The target was UTP--glucose-1-phosphate uridylyltransferase from candidate-phyla bacteria: MKKADKIRKVVIAAAGYGTRFLPATKNQPKEMLPIIDKPIIQYLVEEAVEAGIEDVILVTRSGQSAIENHFDTNFELEHFLEHNGKEELLGKVRTISRMANYVYVRQHKYLPYGNGSPLLTVKDLIGKNERFIYMFGDDLVSSKTPCTKQIMDYSDGRGPGSPPSRGFPLRDL

The starting design was an 82-residue minibinder: MEYTLIFKFTDIDGQPVRAEIDMSDDPDKIKVEAKSSRPLSEESLRRMDELADALRELARRRGGSESLTIDDVRRILRAVFQ

Co-folded model of the target and the binder:
Amino acid sequence: MKKADKIRKVVIAAAGYGTRFLPATKNQPKEMLPIIDKPIIQYLVEEAVEAGIEDVILVTRSGQSAIENHFDTNFELEHFLEHNGKEELLGKVRTISRMANYVYVRQHKYLPYGNGSPLLTVKDLIGKNERFIYMFGDDLVSSKTPCTKQIMDYSDGRGPGSPPSRGFPLRDL
Amino acid sequence: MEYTLIFKFTDIDGQPVRAEIDMSDDPDKIKVEAKSSRPLSEESLRRMDELADALRELARRRGGSESLTIDDVRRILRAVFQ
């Protein structure tokens, strides 16, 4: 029995240069810029997980590890927190890495410029019978709606239906 | 289309391992590399080779009619290391 009716995967596009946020983004992705106490991208992942998403596919630029490091387990930090009895902070740190199944996708620098958009890179990775959510990793900063979501439906082999337009976020769902 | 998939898992020796999988439309160009803080054991290295071989074989069977998916890779990874 297929689970095609439940959306279990989100693809978060996080490979842009973030030029609007220079110089802060010179050496870090804009998706890691903090809002209050969390990076922008963590808010998006938390919202997706609350909506029932199990798999978070993070599309990153080659040479950038900050997003991966944020969602990966930091054993040294966890050991320090545990040793020092910081149970609440330890729980917060562990939740980040444990709340979803993460897969990272790095586009090779050899892909044609302009043809390597995150959606084009990963659409075949999901399988044609599964729907998924597509988001831009800085959507909280660039949208009046807290989450800009686009439901992508490849389940019948025809690609995304109209409306909405394929590969573009929707402001209102 | 060529890209790298990155999966994190615990190997048979209990250490965290980062599998970096270079995907390709040409099955013979599919490569698997492991990153870990300690050298992998001979058995873990053998299982990494099994992973690469299994991914290549599945890609050949599909013959370009359908790409390997994230679920395909995850399933094979779990089978080889579990």

The binder's first strand paired with a target strand through backbone hydrogen bonds at the target's Tyr104 and Arg106. Around this seam, the target offered a hydrophobic patch (Val103, Val105, Leu125) and an acidic one (Glu68, Asp72). All structures and binding effects here were predicted by computer, not measured in a laboratory.

Trial 1 made the substitution I6V in the first strand, where Ile6 lay against the target's Tyr104 and Arg106. With this variant, the binder was predicted to bind more tightly, and it became the current lead. Val6 kept both contacts and the backbone bond to Tyr104, while the binder's Thr4 now touched Arg106. The smaller side chain may have let the strands settle together.

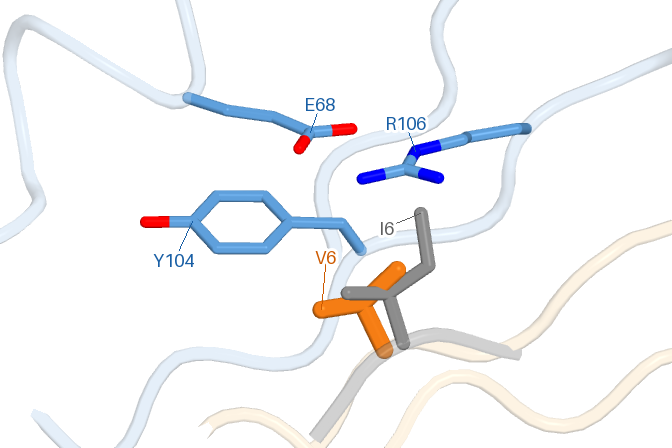
I6V, with the old side chain in gray, the new one in orange and the target's Glu68, Tyr104 and Arg106 in blue. Only one of the repeated predictions is pictured each time, with dashes for its possible hydrogen bonds; the description keeps to bonds found in a majority of the models.

Trial 2 tried R18F in the second strand, where Arg18 formed salt bridges with the target's Glu68 and Asp72 but sat near its like-charged Arg106. Predicted binding was reduced, and the substitution was dropped. Phe18 merely rested on Asp72, probably a poor exchange for two salt bridges.

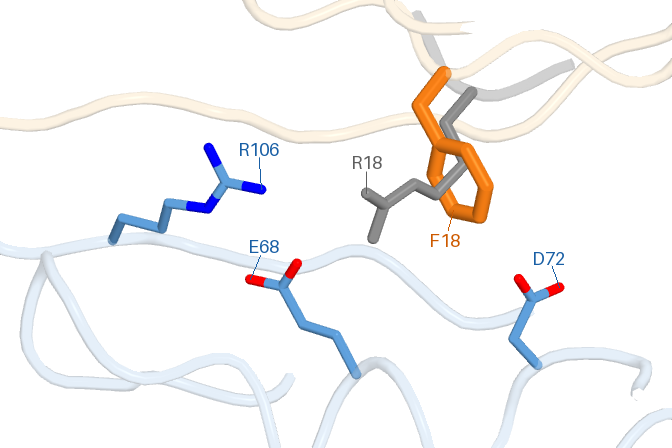
R18F beside the target's Glu68, Asp72 and Arg106.

Trial 3 combined E2D/P16R/S24P. Glu2, in a loop, grazed the target's His108 and Leu111; Pro16, in the second strand, touched its Phe75; and Ser24, in another loop, had no lasting contact. Modeled engagement intensified, and all three were carried forward.

Asp2 made a backbone hydrogen bond with the target's His108, Arg16 paired with its Asp72 while lying against Thr73 and Phe75, and Pro24 stayed uninvolved. The binder's Arg18 lost its salt bridge to Glu68. The new bonds plausibly outweighed that loss, though no single substitution could be credited.

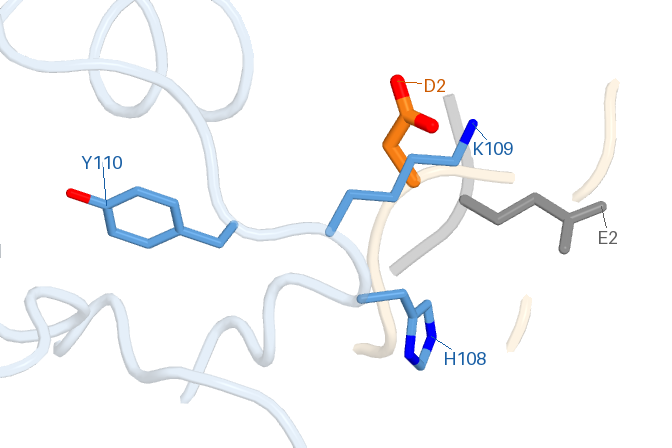
E2D beside the target's His108, Lys109 and Tyr110.

Trial 4 returned to R18F in this new background, where Arg18 sat near the target's Arg106 without salt bridges. Computationally, the variant bound far less favorably than the current lead and was discarded. Phe18 again touched the target's Asp72, while the binder's Lys8 lost contacts with Glu68 and Asp72. The ring may have disturbed its neighbor's hold on the acidic patch.

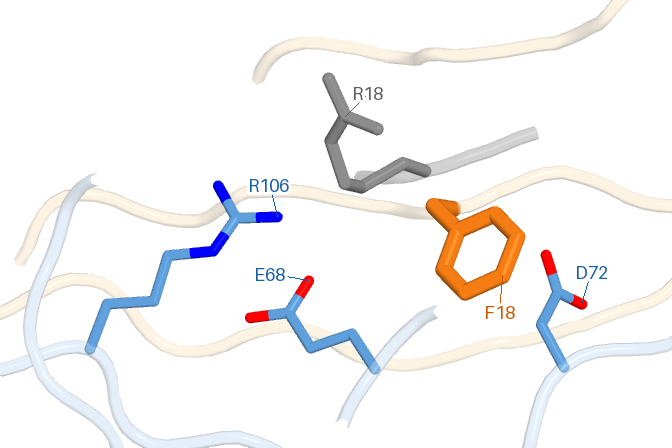
R18F with the target's Glu68, Asp72 and Arg106.

Trial 5 introduced K8P in the first strand. Lys8 had a salt bridge to the target's Asp72 and hydrogen bonds to its Asn69 and the backbone of Glu68. Modeling suggested that the binder gained affinity, making this the current lead. Pro8 gave up those bonds and nestled against the target's Tyr104, and the binder's Arg18 recovered its salt bridge to Glu68. Proline perhaps stiffened the backbone while leaving Arg18 more room.

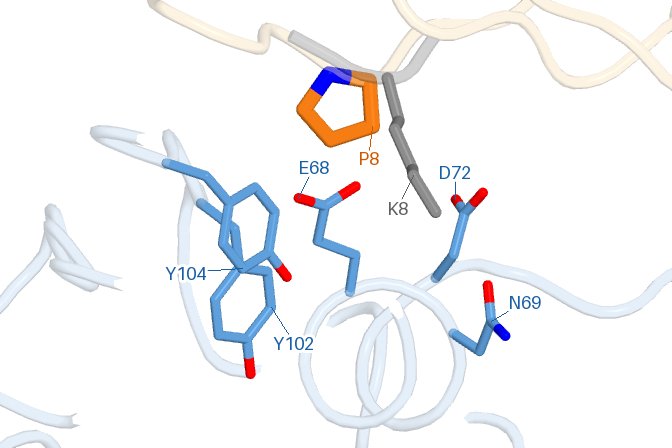
K8P among the target's Glu68, Asn69, Asp72, Tyr102 and Tyr104.

Trial 6 made D71E in the second helix, where Asp71 paired with the target's Arg8 and Lys9, near its acidic Asp55 and Glu130. The substitution seemed to leave predicted affinity intact and was not kept. Glu71 retained only the Lys9 salt bridge but was clear of Glu130, so lost attraction and eased repulsion may have canceled.

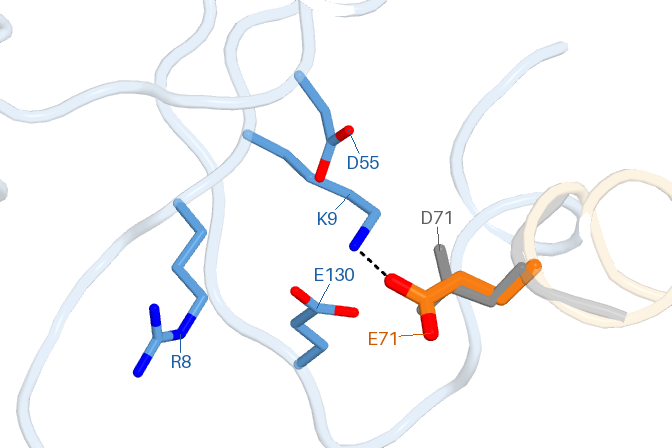
D71E near the target's Arg8, Lys9, Asp55 and Glu130.

Trial 7 tested P8E, replacing the proline that leaned on the target's Tyr104. With this variant, the binder was expected to bind much more loosely, so proline stayed. Glu8 hydrogen-bonded to the target's Thr73 but placed a negative charge beside Asp72, and the binder's Arg16 lost its hold on Asp72 and Phe75. Repulsion at the acidic patch was the likely cause.

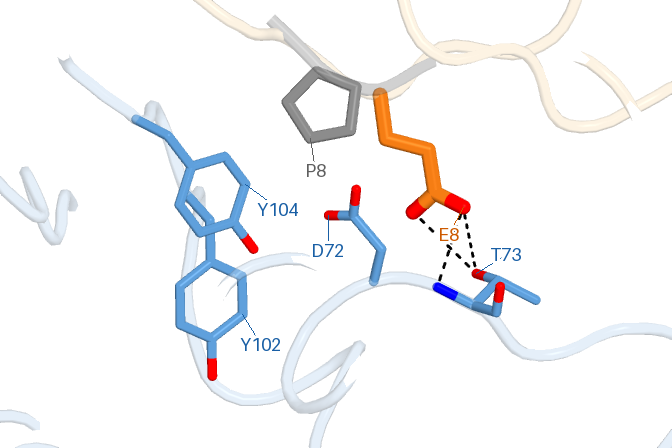
P8E beside the target's Asp72, Thr73, Tyr102 and Tyr104.

Trial 8 combined Y3K/T4W/R16N across both strands. Tyr3 covered the target's Val105, Thr121 and Leu125; Thr4 bonded to its His108 and the backbone of Arg106; and Arg16 paired with its Asp72. Computed binding was reduced, and the set was dropped.

Lys3 touched only Leu125. Trp4 lay against the target's Ser62 and Arg106 but lost the His108 bond, and Asn16 gave up the salt bridge. Any of these losses could have contributed.

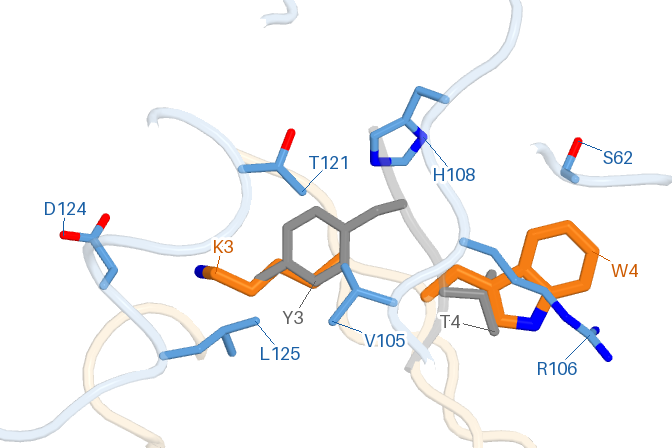
Y3K/T4W with target residues including Ser62, Val105, Arg106, His108 and Leu125.

Trial 9 made S44N in the first helix, where Ser44 had no persistent contact with the target. Predicted engagement was unchanged, and the current lead stood. Asn44 also stayed out of the interface, which presumably explained the result.

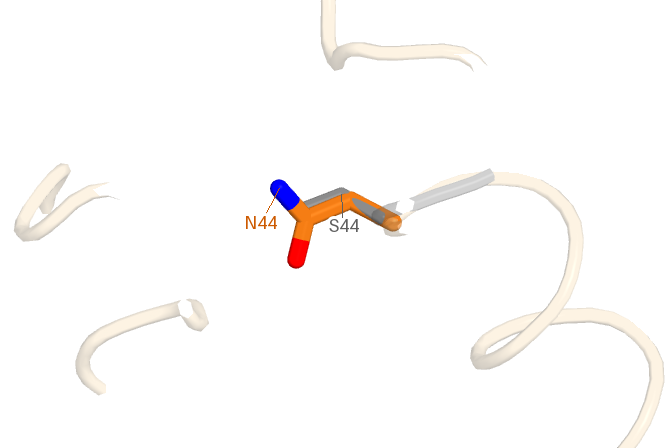
S44N, with no target residue close enough to draw.

Trial 10 tried R74W in the second helix, where Arg74 only brushed the target's Asp55, Asn101, Tyr102 and Val103. Computationally, the variant bound comparably to the current lead and was not adopted. Trp74 settled on Val103, but this extra hydrophobic contact apparently added little.

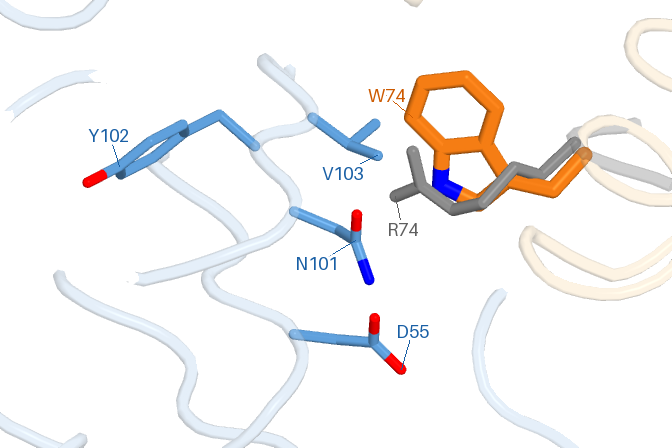
R74W near the target's Asp55, Asn101, Tyr102 and Val103.

Trial 11 introduced R18W. By now, Arg18 formed salt bridges with the target's Glu68 and Asp72 and a hydrogen bond with its Asn69. Modeling suggested that the binder retained its affinity, and arginine stayed. Trp18 spread over the target's Ser65, Glu68 and Asn69 and hydrogen-bonded to Asp72. Tryptophan's ring NH, which phenylalanine lacks, may explain why it was tolerated, although the two were tested in different backgrounds.

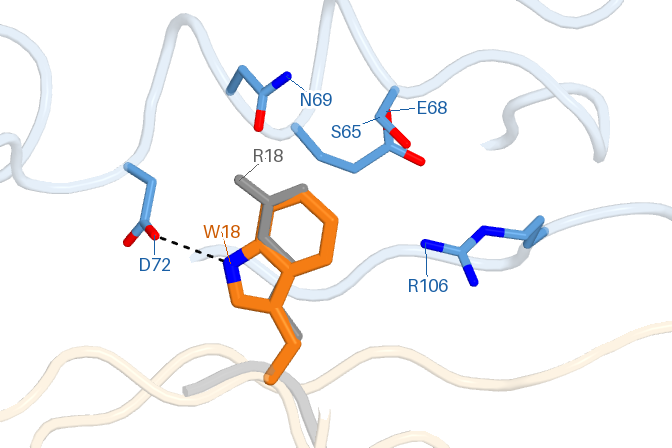
R18W among the target's Ser65, Glu68, Asn69, Asp72 and Arg106.

Trial 12 made E20D in the second strand, shortening a side chain that formed a salt bridge with the target's Arg106. This seemed to leave computed affinity intact and was not carried forward. Asp20 still reached Arg106, so either length appeared to serve.

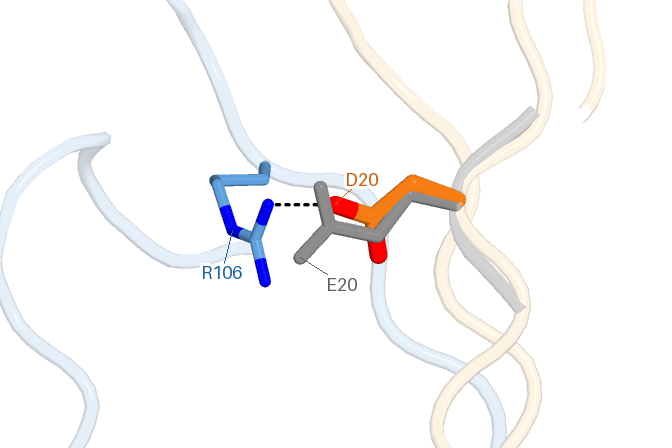
E20D beside the target's Arg106.

Trial 13 used E20K to reverse the charge facing the target's Arg106. The binder was predicted to bind as before, and Glu20 remained. Lys20 replaced the salt bridge with two neighboring positive charges, suggesting that the pairing mattered little. The contacts did not explain the lack of a penalty.

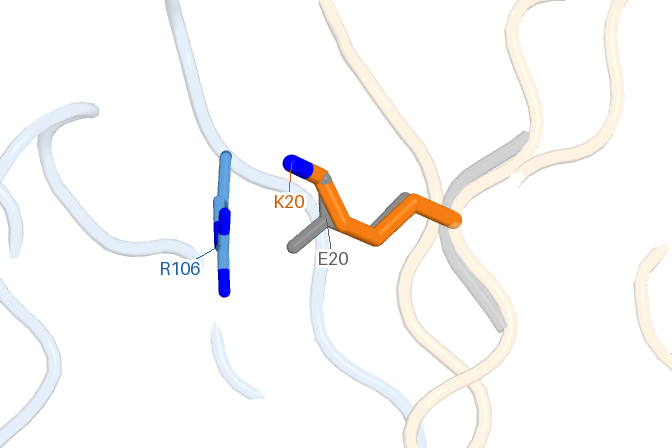
E20K beside the target's Arg106.

Trial 14 combined G14S/R16L/D71S. Gly14, in the second strand, skimmed the target's Phe75; Arg16 engaged its Asp72, Thr73 and Phe75; and Asp71 paired with its Arg8 and Lys9. Modeled binding appeared unchanged, and the set was not kept.

Ser14 remained marginal, Leu16 lay against Asp72 and Phe75, and Ser71 hydrogen-bonded to Lys9. The salt bridges seemed replaceable, though opposing effects could have been hidden in the combination.

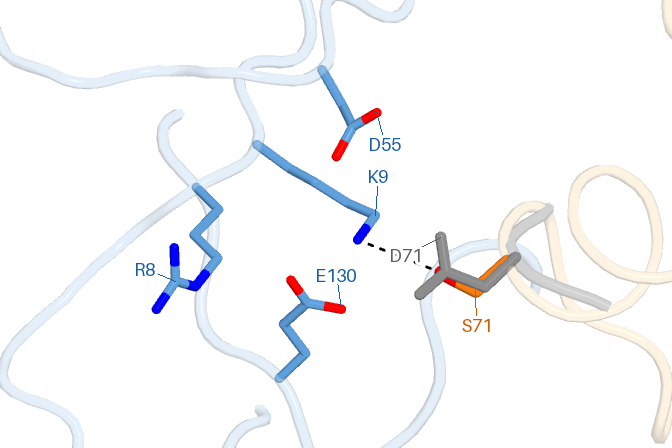
D71S near the target's Arg8, Lys9, Asp55 and Glu130.

Trial 15 combined T4L/R18W/R74W. Thr4 bonded to the target's Arg106 and His108, Arg18 held the acidic patch, and Arg74 made only glancing contacts. Predicted engagement waned sharply, and the set was rejected.

The binder adopted a different pose. Leu4 made backbone bonds with the target's Phe132 and Tyr134, Trp18 bonded to its Glu47, and Trp74 touched its Phe136 and Asp138. Each tryptophan had been tolerated alone, but T4L was never isolated, so either it or the combination could have been responsible.

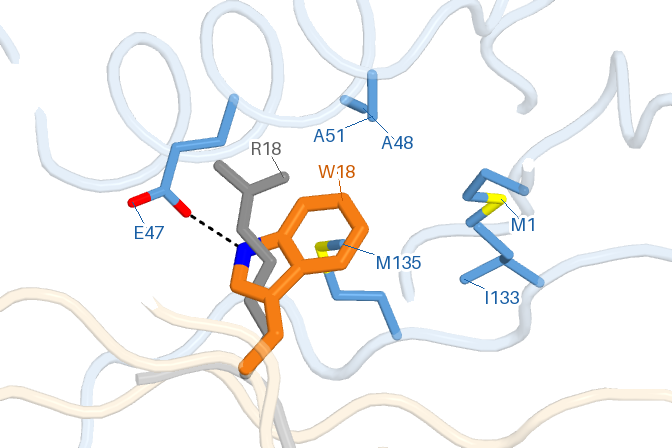
R18W, with the old binder laid onto the new pose, near target residues including Glu47, Ala48, Ile133 and Met135.

The best design came from trial 5, carried E2D/I6V/K8P/P16R/S24P, and was predicted to bind far better than the start, with a confidently modeled interface: MDYTLVFPFTDIDGQRVRAEIDMPDDPDKIKVEAKSSRPLSEESLRRMDELADALRELARRRGGSESLTIDDVRRILRAVFQ

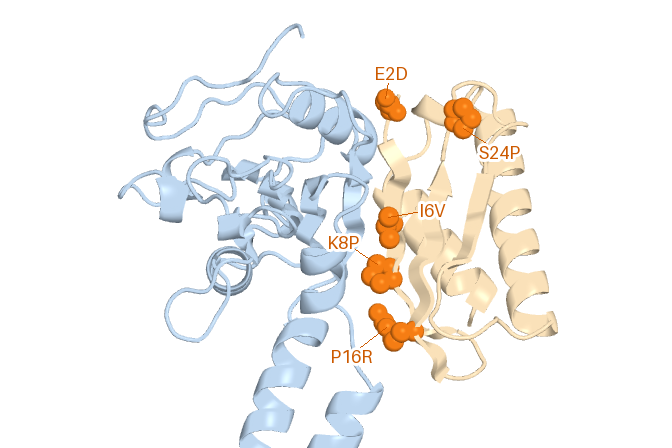
The final complex, with the target in pale blue, the binder in pale orange and side chains that differ from the start as orange spheres.

For this target, the predictions favored a binder whose positions 2, 4 and 6 made backbone bonds with the target's His108, Arg106 and Tyr104, while binder residues Tyr3, Leu5, Phe7 and Ile70 covered the hydrophobic patch. Valine suited position 6, and proline position 8. Facing the acidic patch, position 18 accepted arginine or tryptophan, both hydrogen-bond donors, and position 16 held arginine in the best design, with leucine tolerated in combination. Positions 20, 44, 71 and 74 were forgiving of the single substitutions tried. The predictions argued against glutamate at 8, phenylalanine at 18, and the combinations that put a bulky side chain in place of Thr4.